How can an antibody grip a surface where aromatic rings sit beside polar and charged side chains? The rings offer nonpolar packing, but any polar group buried alongside them needs a partner to replace the water it loses. That is the problem posed by a largely helical site on a DUF5071 domain-containing protein from Hyphomicrobiales.

Target: MFDARSLVPRDKHDVAALSGIESAGYPAIAPILDDLLAWTADGNWPIAPPLARFLVTLGTPIVDPVSRVLRGDDSPQKYFCFQLIVEKLSIEVVAALEGDLRKLADQPSKADQLEGVDELAREALQRLHS

Starting antibody Fv: VH: QVQLQESGPGLVKPSETLSLTCTVSGFSVSDGRKHWVRQAPGKGLEWLGVITRDGVTAYNTPFTSRLTISVDTSKNQFSLKLSSVTAADTAVYYCARTAGRGLKHWGQGTLVTVSS VL: EIVLTQSPDFQSVTPKEKVTITCRASQSVGAYLHWYQQKPDQSPKLLIKHNTELESGIPSRFSGSGSGTDFTLTINSLEAEDAATYYCQQSASALPTFGQGTKLEIK

Folding the sequences together gives this model.
Amino acid sequence: MFDARSLVPRDKHDVAALSGIESAGYPAIAPILDDLLAWTADGNWPIAPPLARFLVTLGTPIVDPVSRVLRGDDSPQKYFCFQLIVEKLSIEVVAALEGDLRKLADQPSKADQLEGVDELAREALQRLHS
Amino acid sequence: QVQLQESGPGLVKPSETLSLTCTVSGFSVSDGRKHWVRQAPGKGLEWLGVITRDGVTAYNTPFTSRLTISVDTSKNQFSLKLSSVTAADTAVYYCARTAGRGLKHWGQGTLVTVSS
Amino acid sequence: EIVLTQSPDFQSVTPKEKVTITCRASQSVGAYLHWYQQKPDQSPKLLIKHNTELESGIPSRFSGSGSGTDFTLTINSLEAEDAATYYCQQSASALPTFGQGTKLEIK
Repeated sequence: MFDARSLVPRDKHDVAALSGIESAGYPAIAPILDDLLAWTADGNWPIAPPLARFLVTLGTPIVDPVSRVLRGDDSPQKYFCFQLIVEKLSIEVVAALEGDLRKLADQPSKADQLEGVDELAREALQRLHS
Repeated sequence: QVQLQESGPGLVKPSETLSLTCTVSGFSVSDGRKHWVRQAPGKGLEWLGVITRDGVTAYNTPFTSRLTISVDTSKNQFSLKLSSVTAADTAVYYCARTAGRGLKHWGQGTLVTVSS
Repeated sequence: EIVLTQSPDFQSVTPKEKVTITCRASQSVGAYLHWYQQKPDQSPKLLIKHNTELESGIPSRFSGSGSGTDFTLTINSLEAEDAATYYCQQSASALPTFGQGTKLEIK
């Protein structure tokens, strides 16, 4: 019985966990995608940049986890989600997030505005419609 | 080209209000986060405050009772008012704008001297 | 208030050598540490955002590293034009603060 939860990094320095995650791949890691995305919440964590690069390669499977972050209330995590992931996704994958992007651009919270999340959403929308 | 330019009086008397305007060109003043930063002669940079697209403000703690930042979209400008000034408020004042991250766009700065 | 302390305050440097400047935060600032360059009589210029992200148009000889409370700006092969004052800035709290500055002069 494969338990994907054993692949989740133990802390921000657990870069070694990445080889197991990559080897298992999608769809085996599908149950833990939200947990993996959570380890990209701070771009300075040693695990975050390489893990985010891997999650970008998944394409469409990352859409729902990303949508859940964008709908949440953690403005710093949203910022890094744009920087590390959304900005690196193909236009076709970003298009699946258009509703979330419009909400962030049109109805941003005060915290999202101070973090600049609304600005990043507008830039992503410009990519889609340029 | 994005450009910011500070304007206002270079000399202000103690106890009066320091008032500066930043004129923006190359983009709408509505866009981005708009900041004021100052630098006393020979000293380091001091962040004063920010105003967002929808008028949300945050001010550095020592200035919360004296500082107002506002936007005039019809003139493509944003402004700073600092009340009850003293000689300690003598500085070069910069307007700046966040573009995605950090303070990317800066004005050239304007010296304001507080003196009798 | 999060206090940023830079070291050194002043450094006399030789072209082509490696230069490091440190910034220590009084509390962890996570990823929210930025570096600026200010040449005499000029406005500050953003070099590095979020510790490690080099701003567009900035030469690759500049890099940022560190984590938590201890951060370093590195200039791998100093150029004469790099003579300037360098500032770190945190944006982890609602109240951004700058370090006191590090002045680099050419020997």

All structures and binding outcomes here are computed predictions, not measurements. Binder residues are marked VH or VL, and each chain is numbered sequentially.

## Variant 1

Q: Is VH G32P + VL Y32T favourable or unfavourable for binding?

A: It is predicted to be strongly unfavourable, so the start remains the running best. VL Y32 lies against target P76 and F80 and hydrogen-bonds to E115, while VH G32 only grazes target E119. The variant cannot be placed reliably. Threonine may lack the reach, or proline may distort its loop.

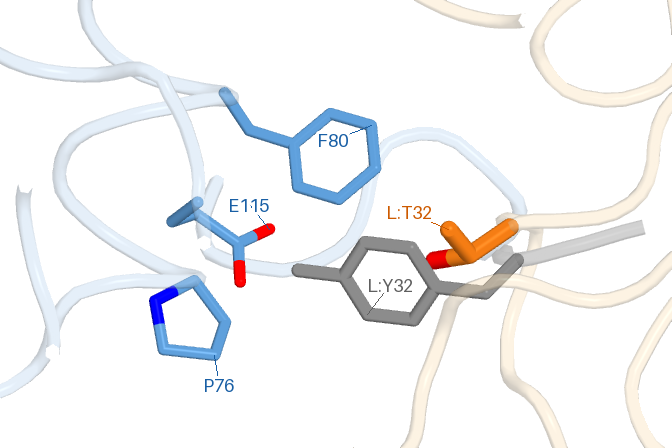
VL Y32T, laid onto the earlier pose, with the old side chain gray, the new one orange, and target P76, F80 and E115 blue. These views use one predicted model apiece and draw its polar contacts as dashes; the text follows the consensus of the predictions, so the two can differ.

## Variant 2

Q: If VH T52H + R53N were made, would binding suffer?

A: Yes, predicted binding suffers badly. VH T52 hydrogen-bonds to target Q113 and touches L114, and VH R53 rests against target R122. No dependable pose emerges afterwards, so the two effects cannot be separated.

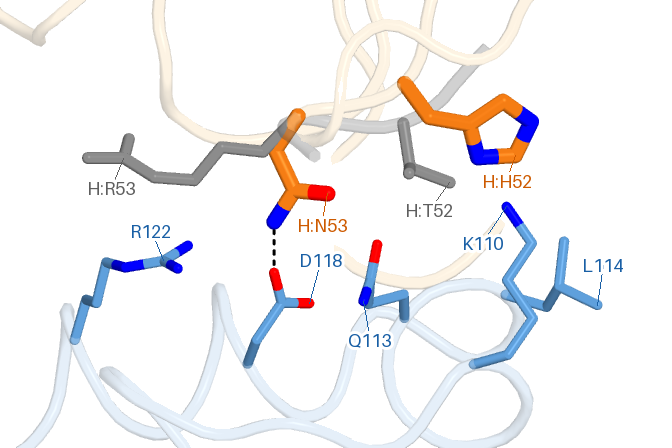
VH T52H + R53N with target K110, Q113, L114, D118 and R122.

## Variant 3

Q: Does VH R101K make a worse binder than the running best?

A: No, it is predicted to bind better and becomes the running best. Both side chains are positive and both lie against target Y79, so the contacts leave the gain unexplained.

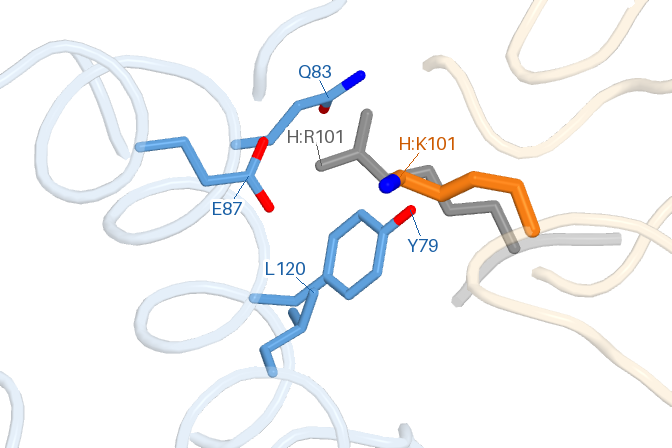
VH R101K with target Y79, Q83, E87 and L120.

## Variant 4

Q: Is VH D54N likely to strengthen binding?

A: No, it is expected to weaken it greatly. VH D54 hydrogen-bonds to target Q113 through both backbone and side chain. Asparagine is similar in size and can also hydrogen-bond, yet the variant has no trustworthy pose, and the reason is unclear.

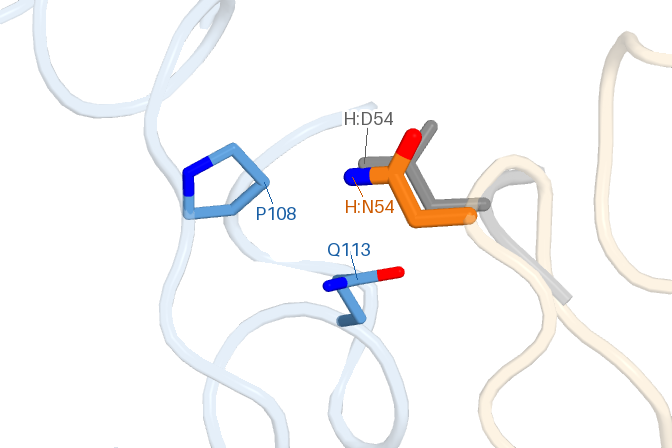
VH D54N beside target P108 and Q113.

## Variant 5

Q: Should I worry about binding with VH D54Y + A99V?

A: No, predicted binding improves, and both substitutions join the running best. VH Y54 gives up the hydrogen bonds to target Q113 but lies against it and P108, and bonds to R122 and the A105 backbone. VH V56 also gains contact with target Q113. VH position 99 makes no lasting contact before or after, so tyrosine's reach is a plausible cause, though it is not tested alone.

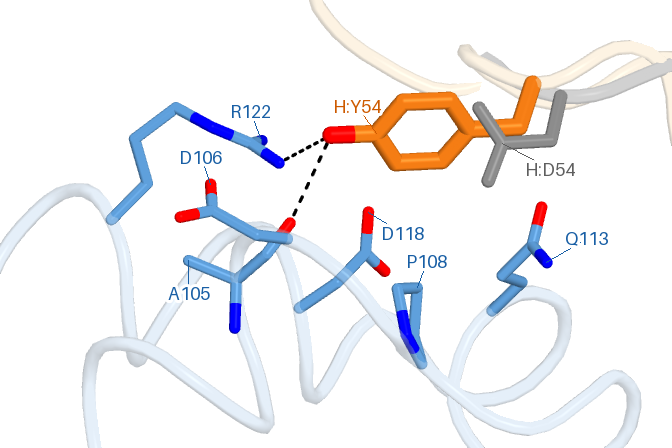
VH D54Y with target A105, P108, Q113, D118 and R122.

## Variant 6

Q: Is VH R53A favourable or unfavourable?

A: Unfavourable, by prediction. VH R53 sits close to target R122, so removing a like charge might seem helpful. But the arginines also pack together, and alanine keeps no stable contact. The packing may be worth more than the repulsion costs.

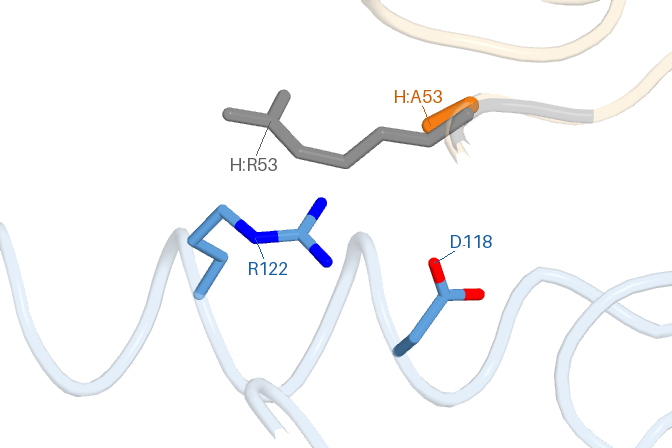
VH R53A near target D118 and R122.

## Variant 7

Q: Would binding suffer with VH G102P + VL E53Q?

A: No, it is predicted to improve, and the pair enters the running best. VL position 53 trades a hydrogen bond to target Q83 for a light touch on Q83 and L84. VH P102 brushes target Y79, where glycine has no lasting contact.

New hydrogen bonds join VH R33 to the target Q113 backbone, VH Y54 to target D118, and the VH K101 backbone to target Y79. Meanwhile VH T52 releases target Q113, and the VH R33 backbone releases target E119. Proline may stiffen CDR-H3 usefully, but either substitution could be responsible.

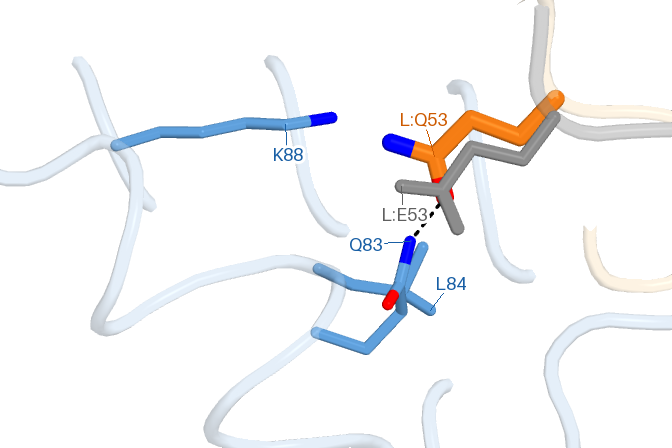
VL E53Q with target Q83, L84 and K88, the old binder laid onto the new pose.

## Variant 8

Q: Is the binder worse after VL A92K?

A: No, predicted binding is about the same, and the running best is unchanged. Neither side chain engages the target consistently. VH V99 gains contact with target E123, to no evident benefit.

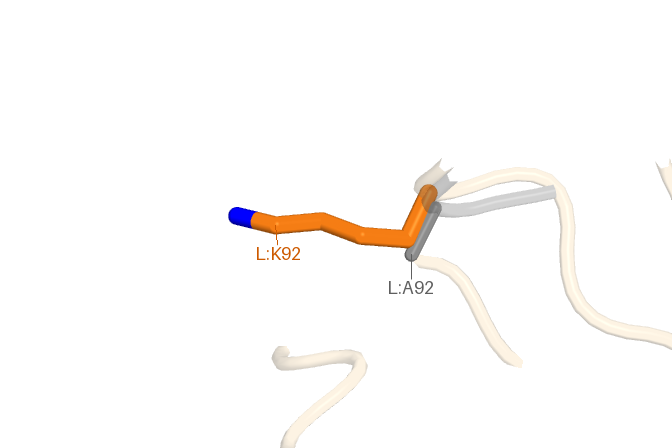
VL A92K, with no target residue near enough to draw.

## Variant 9

Q: Is VH P102A + VL N51T likely to strengthen binding?

A: No, modelled binding is much weaker. VL N51 both hydrogen-bonds to target N44 and packs against it, whereas threonine keeps only the bond. VH A102 loses proline's slight touch on target Y79. The pose shifts: VH T52 regains target Q113, but the bonds from VH R33 to that residue's backbone and from VH Y54 to target D118 disappear.

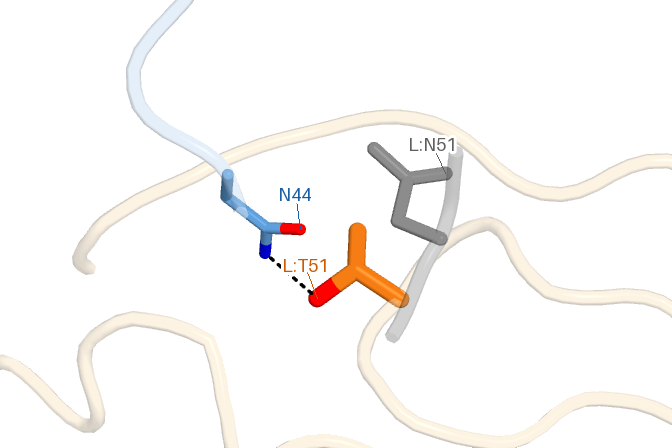
VL N51T beside target N44.

## Variant 10

Q: Should I worry about VL N51T on its own?

A: Yes, binding is predicted to worsen, though less than with the preceding pair. This time threonine touches target N44 without a hydrogen bond. Asparagine's longer, amide-tipped side chain may be what allows both at once.

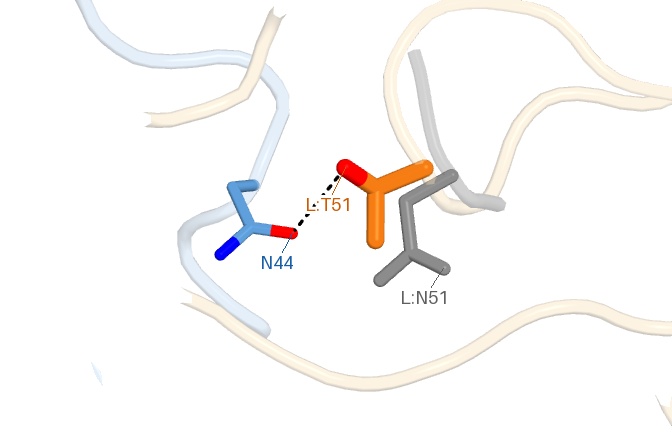
VL N51T with target N44.

## Variant 11

Q: Is VL A31L favourable or unfavourable?

A: The prediction is strongly unfavourable. VL A31 nestles against target G43, N44 and F80. Leucine keeps these and adds target D42, but the backbone of framework residue VL G66 loses its hydrogen bond to target N44. Extra bulk probably disturbs a close fit.

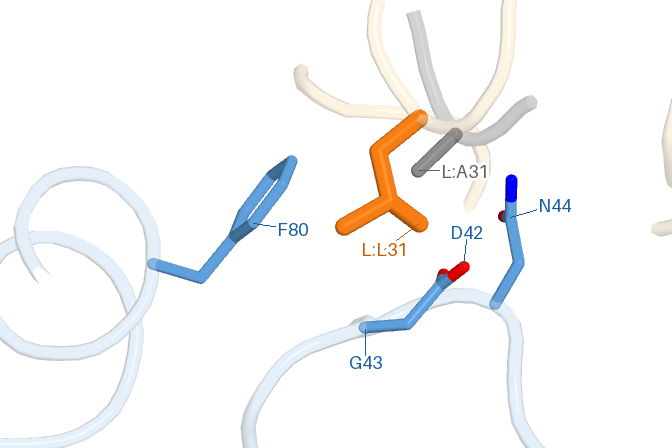
VL A31L among target D42, G43, N44 and F80.

## Variant 12

Q: If VL A31Y + H50L were made, would binding suffer?

A: Yes, computed binding falls sharply. VL Y31 touches target D42 in place of G43. VL L50 still meets target Y79, F80 and Q83 but cannot make histidine's hydrogen bond to Y79. Target N44 also loses its packing with VL N51 and its bond to VL G66, again suggesting crowding, though both substitutions may contribute.

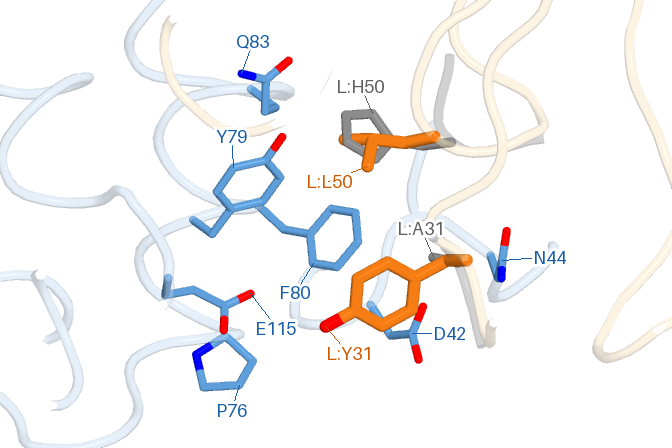
VL A31Y + H50L with target D42, N44, Y79, F80 and Q83.

## Variant 13

Q: Does VL N51T + S93N bind worse than the running best?

A: Yes, it is predicted to bind far worse. VL T51 hydrogen-bonds to target N44 but lacks asparagine's packing. VL position 93 has no lasting contact either way, so the contacts do not explain why the loss exceeds that of VL N51T alone.

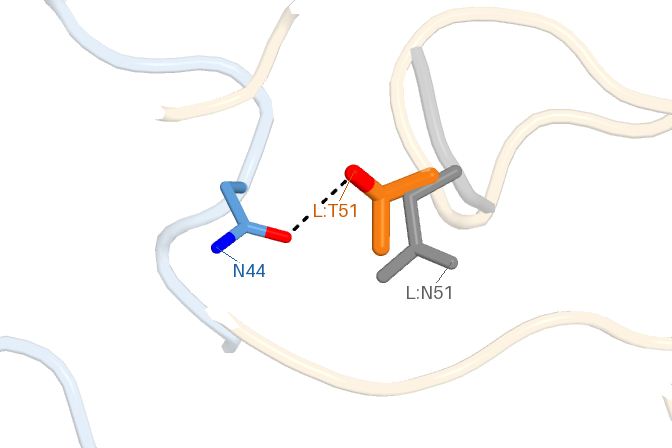
VL N51T next to target N44.

## Variant 14

Q: Is VH D31S + P102A likely to strengthen binding?

A: No, it is predicted to be neutral and is not kept. VH position 31 exchanges a hydrogen bond to target Q126 for a faint touch on E119, and VH position 102 leaves target Y79. VH R33 loses its salt bridge to target E119 and its bond to Q113 but settles against L114 and G116, while the VH G32 backbone bonds to target E119. These changes may cancel out.

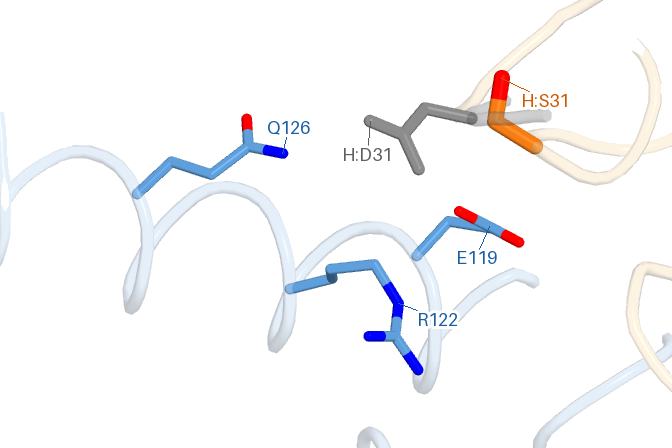
VH D31S with target E119, R122 and Q126.

## Variant 15

Q: Is VH D31S + VL N51T any cause for concern?

A: Yes, binding is predicted to worsen greatly. VH S31 loses the bond to target Q126 and only grazes E123, and VL T51 scarcely reaches target N44. New contact between VH V99 and target E123 apparently cannot make up for two lost hydrogen bonds.

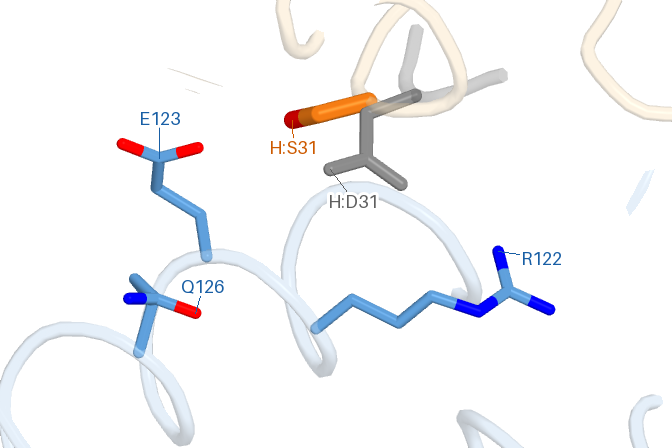
VH D31S with target R122, E123 and Q126.

## Variant 16

Q: Is VH G100R + VL Y32R favourable or unfavourable?

A: Neither; the prediction is neutral, and the running best stands. VH R100 replaces glycine's backbone bond to target E119 with one to Y79, touches L120, and forms salt bridges with E87 and E123. VL R32 keeps target F80, loses Y79, and turns the hydrogen bond with E115 into a salt bridge.

The pose shifts, however, and the three hydrogen bonds gained in variant 7 vanish. That loss, with the cost of stripping water from charges, may offset the new pairings.

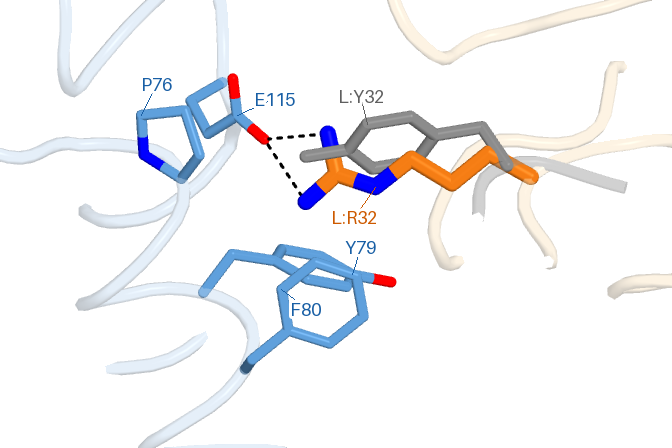
VL Y32R with target P76, Y79, F80 and E115.

## What this target wants

The best design overall is variant 7, carrying VH D54Y + A99V + R101K + G102P and VL E53Q. It is predicted to bind far better than the start, with moderate confidence in the modelled interface.

Final design: VH: QVQLQESGPGLVKPSETLSLTCTVSGFSVSDGRKHWVRQAPGKGLEWLGVITRYGVTAYNTPFTSRLTISVDTSKNQFSLKLSSVTAADTAVYYCARTVGKPLKHWGQGTLVTVSS VL: EIVLTQSPDFQSVTPKEKVTITCRASQSVGAYLHWYQQKPDQSPKLLIKHNTQLESGIPSRFSGSGSGTDFTLTINSLEAEDAATYYCQQSASALPTFGQGTKLEIK

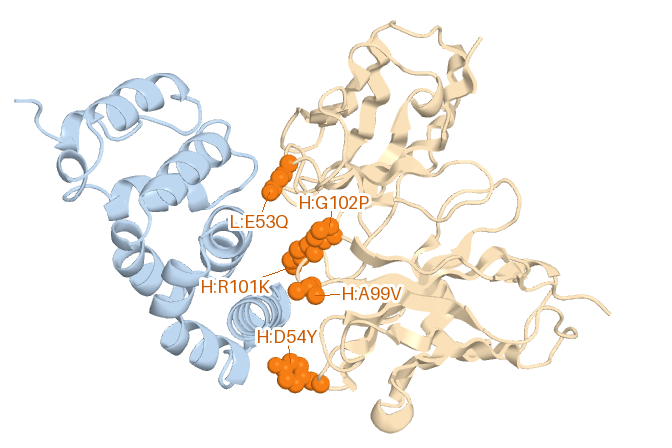
The final complex, with the target pale blue, the binder pale orange and side chains that differ from the start as orange spheres.

Around target N44, the predictions favor a close fit: a small side chain at VL 31, asparagine at VL 51, and room for the VL G66 backbone to bond. Avoid bulk at the first position and threonine at the second.

At target Y79 and F80, they favor residues that combine packing with hydrogen bonding: VL Y32, which also bonds to target E115, VL H50 and VH K101, where lysine outdoes arginine.

Along target Q113 to Q126, the favored design pairs VH R33 with target E119, lays VH V99 against target E119 and L120, and bonds VH D31 to target Q126. The salt bridge and that last bond appear replaceable. VH 54 accommodates a long, polar aromatic but fares badly as asparagine, and VH 53 prefers arginine to alanine despite the nearby positive charge.

VH Y54, V99 and P102 and VL Q53 arrive in pairs, so their separate worth remains uncertain. Overall, the predictions favor preserving the fit across these patches over simply adding bulk or salt bridges.